# Tuning a nanobody against the toxin RelE

An aspartate on a helix of the target, the addiction module toxin RelE from Burkholderia, sits at the center of this binding site. The backbone of a nanobody's CDR3 loop hydrogen-bonds to it, while the loop's side chains settle on the surrounding surface. All structures and outcomes here are computed predictions, and none has been tested experimentally.

Target sequence: MAIKSIRRKARFQKEYDGLTDELRGQVDDALRDLMSDPIPAGRRFHSLNGFKNPKIYTIDVTSNKAYKISVEIDGTCATLRRVATHREIDRAP

Starting nanobody: EVQLVESGGGLVQTGDSLRLSCAASGSIRHADYMAWFRQAPGKQRELVARVSRDGSTDYADFAKVRFTISRDTAKQTVYLQMSSLRPEDTAVYYCAVKGFLYGYWGQGTQVTVSS

Residues are numbered sequentially along each chain, not by an antibody scheme. The central aspartate is target D28, held by binder residues 100 to 102. Each design mutates the best design so far, initially the starting nanobody, and is compared with it.

## 1. R29M, H30P and Y102N

In the binder's CDR1, R29 forms a salt bridge with target E22, and H30 hydrogen-bonds to target E22, D29 and R32. In CDR3, Y102 rests on target R24 and G25. With these mutations, predicted binding is greatly weakened, and no reliable pose emerges. Losing a charge, a histidine's hydrogen bonds and an aromatic surface together may be too much, though their effects cannot be separated.

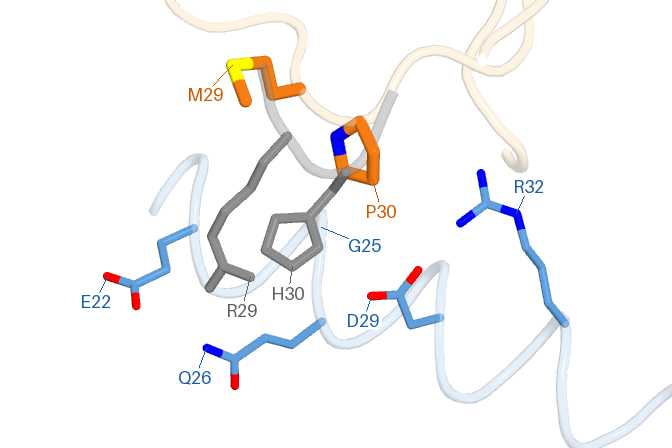
H30P and R29M near target E22, D29 and R32, with old side chains in gray, new ones in orange and target residues in blue. Each close-up shows one of several predicted models, with close polar atoms joined by dashes; some don't hold up in repeat predictions, and the text doesn't count them.

## 2. D32N and L101N

Binder D32 in CDR1 pairs with target R32, and L101 nestles among target R8, F12, Y16 and L31. These mutations make predicted binding much weaker, leaving the binder's position uncertain. Asparagine removes the charge at 32 and brings a polar amide to a largely hydrophobic pocket at 101. Either could be costly.

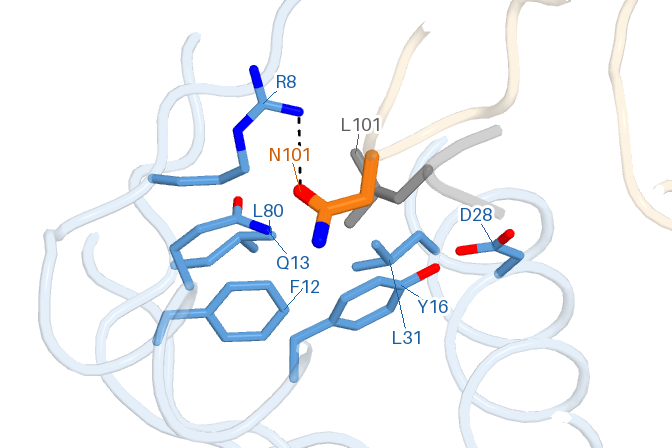
L101N among target R8, F12, Y16 and L31.

## 3. D32E

This mutation lengthens the binder side chain that forms the salt bridge with target R32. It should make binding weaker, and the complex is no longer modelled with confidence. Since the charge is preserved, the salt bridge or the loop's shape probably depends on aspartate's shorter reach.

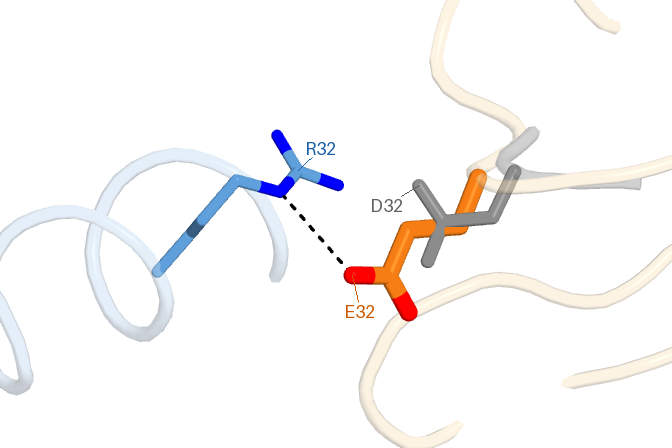
D32E beside target R32.

## 4. G99P and Y104L

Binder G99 in CDR3 only grazes target D28 and R32, while Y104 hydrogen-bonds to target D21. With both mutations, the binder is predicted to hold the target far less firmly, with no dependable pose. Leucine cannot supply that hydrogen bond, and proline may distort the backbone leading into the loop's tip.

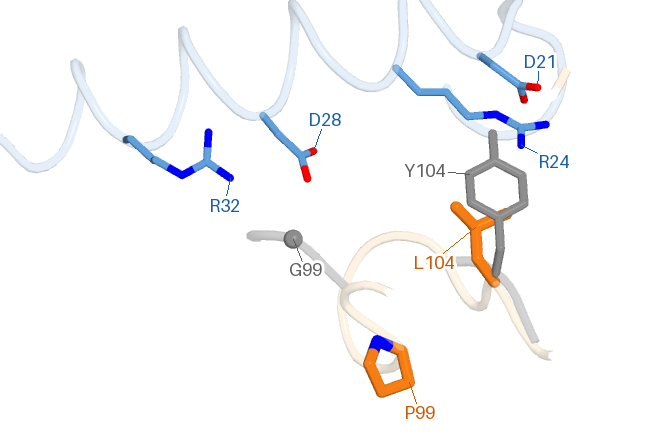
Y104L and G99P, overlaid on the earlier pose, near target D21, R24, D28 and R32.

## 5. D32E, G99Y and L101I

Binder D32 pairs with target R32, G99 lies close to target D28, and L101 fills the pocket by target F12. After these mutations, predicted affinity is much lower and the placement is unreliable. D32E is already unfavorable alone, and tyrosine at 99 may add crowding. The effect of L101I cannot be read from this combination.

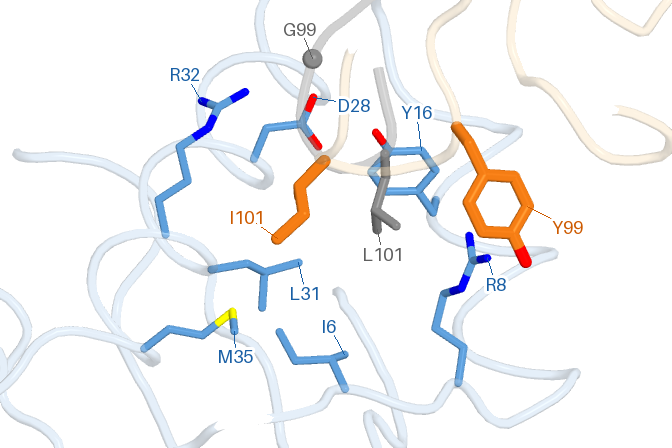
L101I and G99Y near target R8, Y16, D28, L31 and R32.

## 6. Y102F

Binder Y102 lays its ring on target R24 and G25, and its backbone bonds to target Y16 and D28. Without its hydroxyl, predicted binding is improved, and Y102F is carried forward.

F102 keeps the backbone bonds and now packs against target G25 and D28. Binder H30 also gains a hydrogen bond to the backbone of target G25 and leans on target D29. The hydroxyl has no evident partner in the starting pose, so removing it may let both loops settle at little cost.

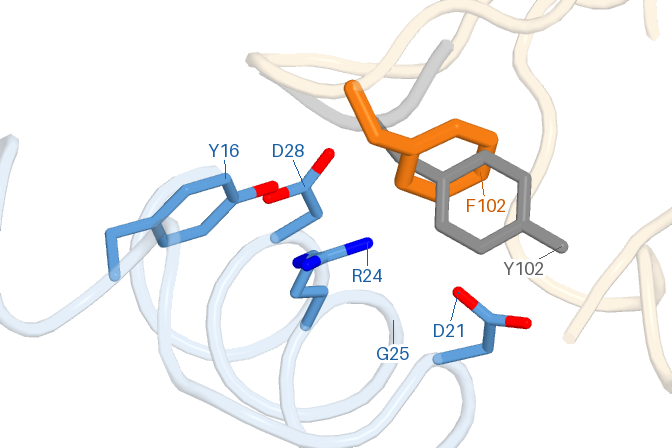
Y102F among target Y16, D21, R24, G25 and D28.

## 7. L101I and Y104K

Binder L101 occupies the pocket of target R8, F12, Y16 and L31, and Y104 hydrogen-bonds to target D21. The pair of mutations makes predicted binding stronger, and both are kept.

I101 touches the same residues as leucine did. K104 forms a salt bridge with target D21, although it also approaches the like-charged target R24. Binder E1 and F102 gain contact with D21, while F102 stops packing on target G25 and D28, and H30 loses its bond to target E22. The new charge pair is a plausible source of the gain, but it is not tested alone.

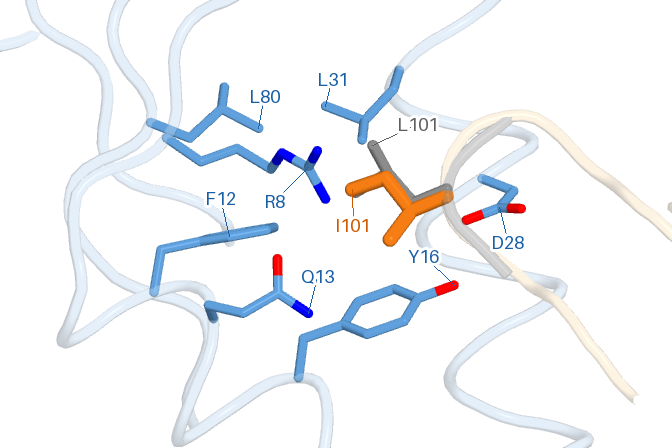
L101I among target R8, F12, Y16 and L31.

## 8. R29P and R53S

Binder R29 now pairs with target D29, and R53 in CDR2 sits near the similarly positive target R32. These mutations should make binding much weaker.

The pose shifts, neither new residue keeps a steady contact, and binder H30 loses its backbone bond to target R32. Removing a repulsive charge might seem helpful, so R53 may have a role that its contacts do not reveal. The lost salt bridge could also contribute.

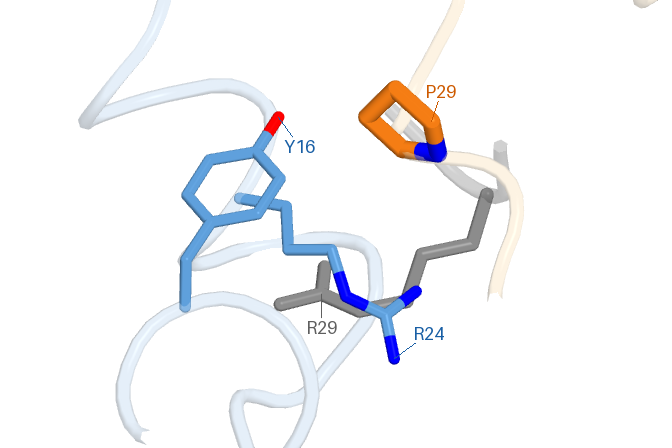
R29P, with the old binder overlaid on the new pose and target Y16 and R24 drawn.

## 9. A31D and F100K

Binder A31 in CDR1 brushes target R32, while F100 covers target I6, D28, L31 and M35. With both mutations, the modelled binder holds the target much less firmly and finds no convincing pose. The new charges could in principle pair with target R32 and D28, but lysine is probably a poor substitute for a ring on this mostly nonpolar patch.

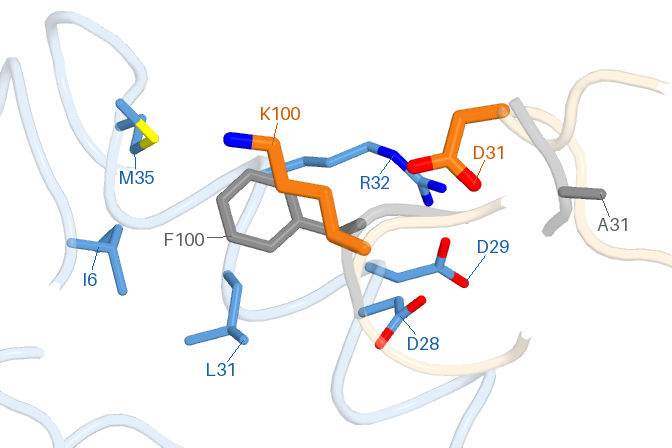
F100K and A31D, overlaid on the earlier pose, near target I6, D28, L31, R32 and M35.

## 10. I101S and F102L

Binder I101 sits in the pocket by target F12, and F102 rests on target D21 and R24. After these mutations, expected affinity is far lower and the pose is uncertain. Small, polar serine would leave the pocket underfilled, and leucine lacks the flat face of a ring.

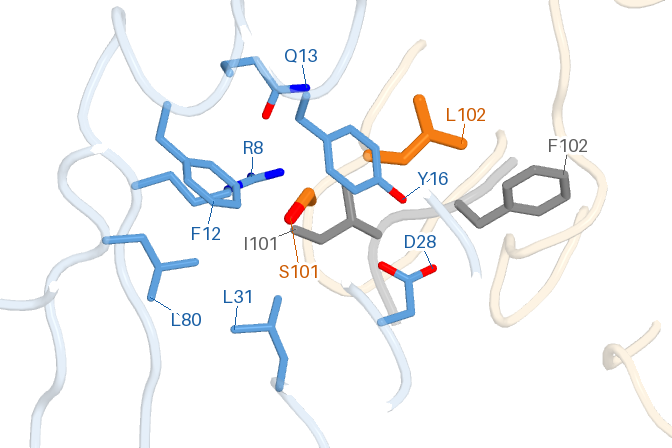
I101S and F102L, with target R8, F12, Y16, D28 and L31.

## 11. R29P, F102Y and G103L

Binder R29 pairs with target D29, F102 lies on target D21 and R24, and G103 in CDR3 has no steady contact. Predicted binding is improved, and all three mutations are carried forward.

P29 packs on target D21 and G25, while binder H30 stops packing on G25. Y102 gains a hydrogen bond to target D21, and L103 just reaches target R24. The hydroxyl now has a partner, which may explain why tyrosine suits this setting, although no mutation can take sole credit. Proline at 29 is evidently acceptable here, casting more suspicion on R53S in design 8.

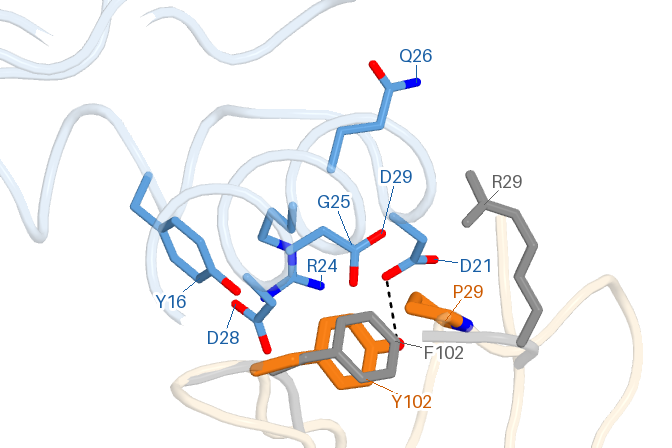
F102Y and R29P near target Y16, D21, R24, G25 and D29.

## 12. G99D, I101Y and Y102E

Binder G99 borders target D28, I101 fills the pocket, and Y102 bonds to target D21. These mutations make predicted binding far weaker, with no trustworthy pose. The new acids would face an already acidic stretch of helix, and tyrosine may be too bulky for the pocket.

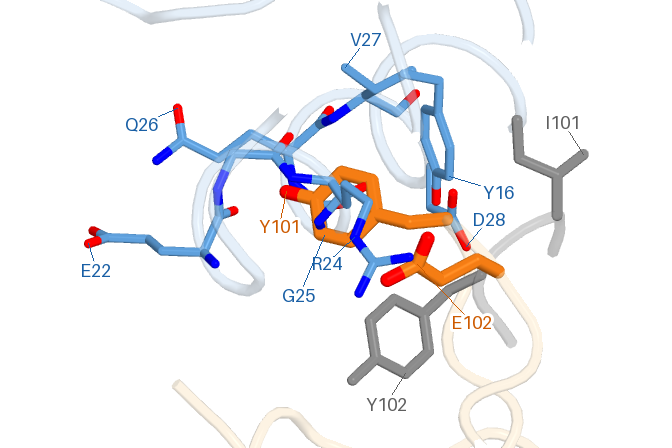
I101Y and Y102E, overlaid on the earlier pose, near target Y16, R24, G25 and D28.

## 13. I101V and Y102R

Binder I101 contacts target R8, F12, Y16 and L31, while Y102 lies against target D21 and R24. Adding these mutations should make binding much weaker, and the binder cannot be placed confidently. Valine offers the pocket less surface, and arginine brings a positive charge beside target R24.

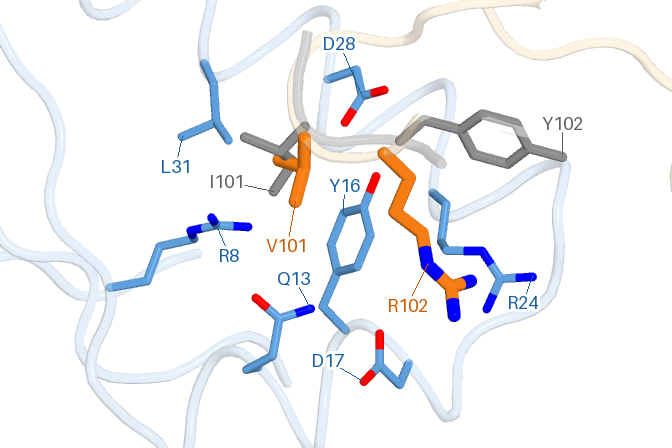
I101V and Y102R near target R8, Y16, R24, D28 and L31.

## 14. F100L

Binder F100 spans target I6, D28, L31, R32 and M35. With leucine here, the binder is predicted to hold the target less firmly.

L100 keeps the backbone bond to D28 and still touches L31, R32 and M35, but no longer packs on I6 or D28. Binder P29 also loses contact with target D21. Hydrophobicity alone seems insufficient, as the broader ring covers more of the patch.

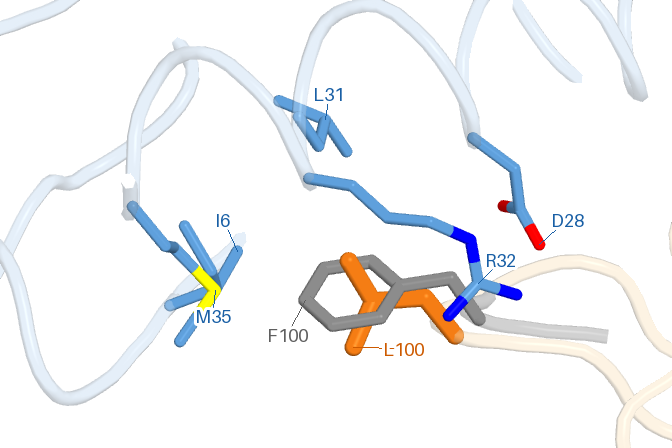
F100L among target I6, D28, L31, R32 and M35.

## 15. I101L

This mutation restores the original residue in the pocket of target R8, F12, Y16 and L31. After it, predicted affinity is about the same, and the best design so far keeps I101. The contacts are unchanged, so the pocket appears to accept either isomer. That points to Y104K as the likelier contributor in design 7.

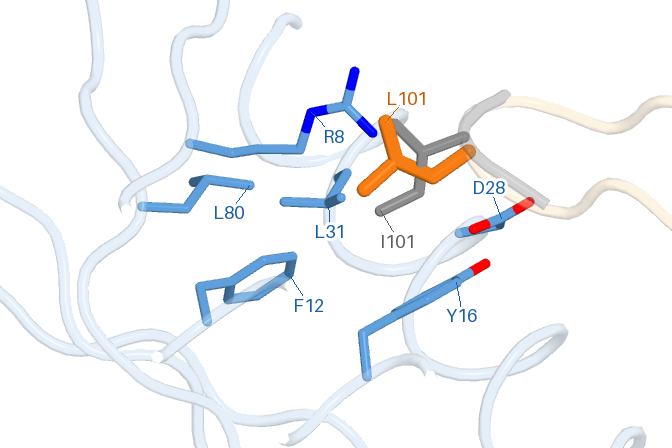
I101L among target R8, F12, Y16 and L31.

## 16. Y102R

Binder Y102 packs on target D21 and R24 and offers its hydroxyl to D21. With arginine as the only change, predicted binding is sharply weakened and no credible pose remains. Any attraction to D21 is probably outweighed by losing the ring and approaching R24. This mutation could account for design 13 by itself, leaving the effect of valine at 101 unknown.

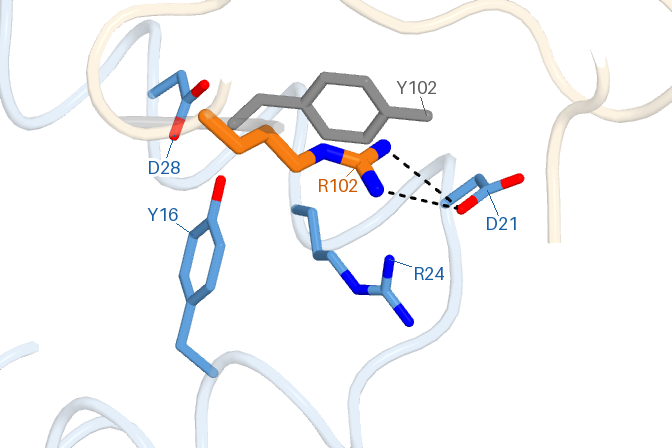
Y102R near target Y16, D21, R24 and D28.

## 17. P29A, Y102F and L103F

Binder P29 touches target D21 and G25, Y102 hydrogen-bonds to D21, and L103 skims target R24. These mutations make predicted binding weaker.

A29 and F103 make no steady contact. F102 retains its packing and backbone bonds but cannot hydrogen-bond to D21, while binder H30 regains its packing on target G25. The losses around D21 plausibly explain why a design containing Y102F, helpful earlier, falls behind here.

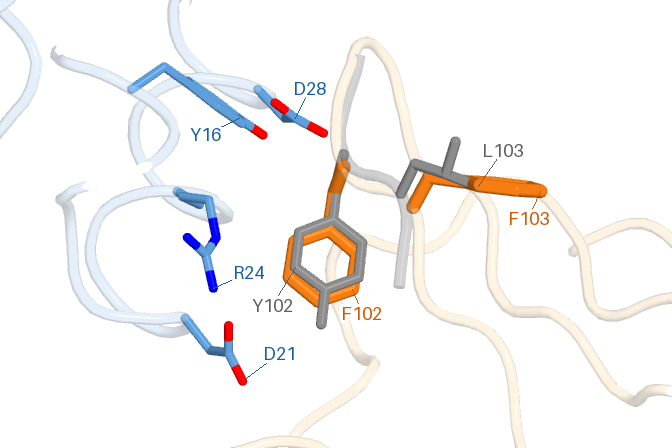
Y102F and L103F, with target Y16, D21, R24 and D28.

## 18. G99I and Y102F

Binder G99 lightly touches target D28 and R32, and Y102 bonds to target D21. These mutations should make binding far weaker, and the pose becomes unreliable. Phenylalanine at 102 is compatible with a stable pose in other designs, so G99I is the likelier cause. Its branched side chain may crowd the helix or prevent a backbone conformation that glycine allows.

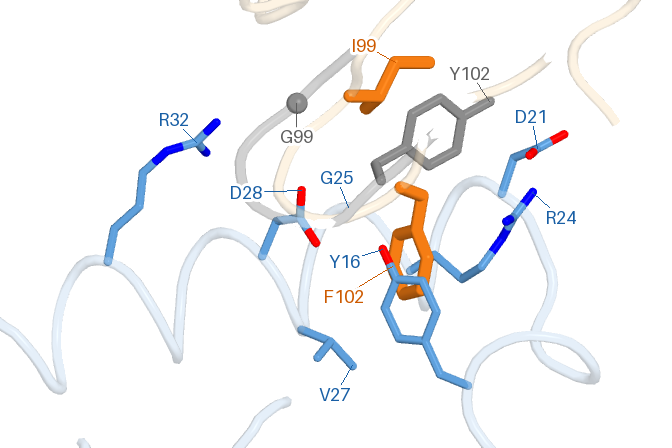
Y102F and G99I, overlaid on the earlier pose, near target D21, R24, D28 and R32.

## The resulting nanobody

Design 11 is the best overall. It differs from the start by R29P, L101I, G103L and Y104K, and is predicted to bind much more strongly, with a confidently modelled interface.

Final sequence: EVQLVESGGGLVQTGDSLRLSCAASGSIPHADYMAWFRQAPGKQRELVARVSRDGSTDYADFAKVRFTISRDTAKQTVYLQMSSLRPEDTAVYYCAVKGFIYLKWGQGTQVTVSS

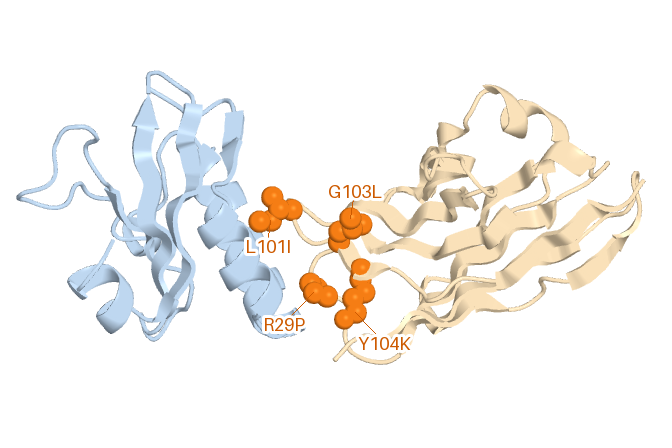
The final complex, with the target in pale blue, the binder in pale orange and side chains that differ from the start as orange spheres.

## What this target wants from a binder

The predictions favor a CDR3 whose backbone at 100 to 102 hydrogen-bonds to target D28. Position 100 prefers phenylalanine, broad enough to cover target I6, L31 and M35. Position 101 suits leucine or isoleucine, filling the pocket by target F12 and Y16. Position 102 favors an aromatic ring against target R24, with tyrosine fitting when its hydroxyl can reach target D21.

Around this core, the favored design surrounds target D21 with binder K104, P29 and the N-terminus. It also keeps binder H30 bonded to target D29 and R32, and a short aspartate at 32 paired with that arginine.

The predictions argue against a smaller side chain at 100, arginine at 102 and glutamate at 32. With less certainty, because these mutations only appear in combinations, they also discourage replacing binder G99 or R53, placing a charge at 100, or putting polar or oversized residues at 101.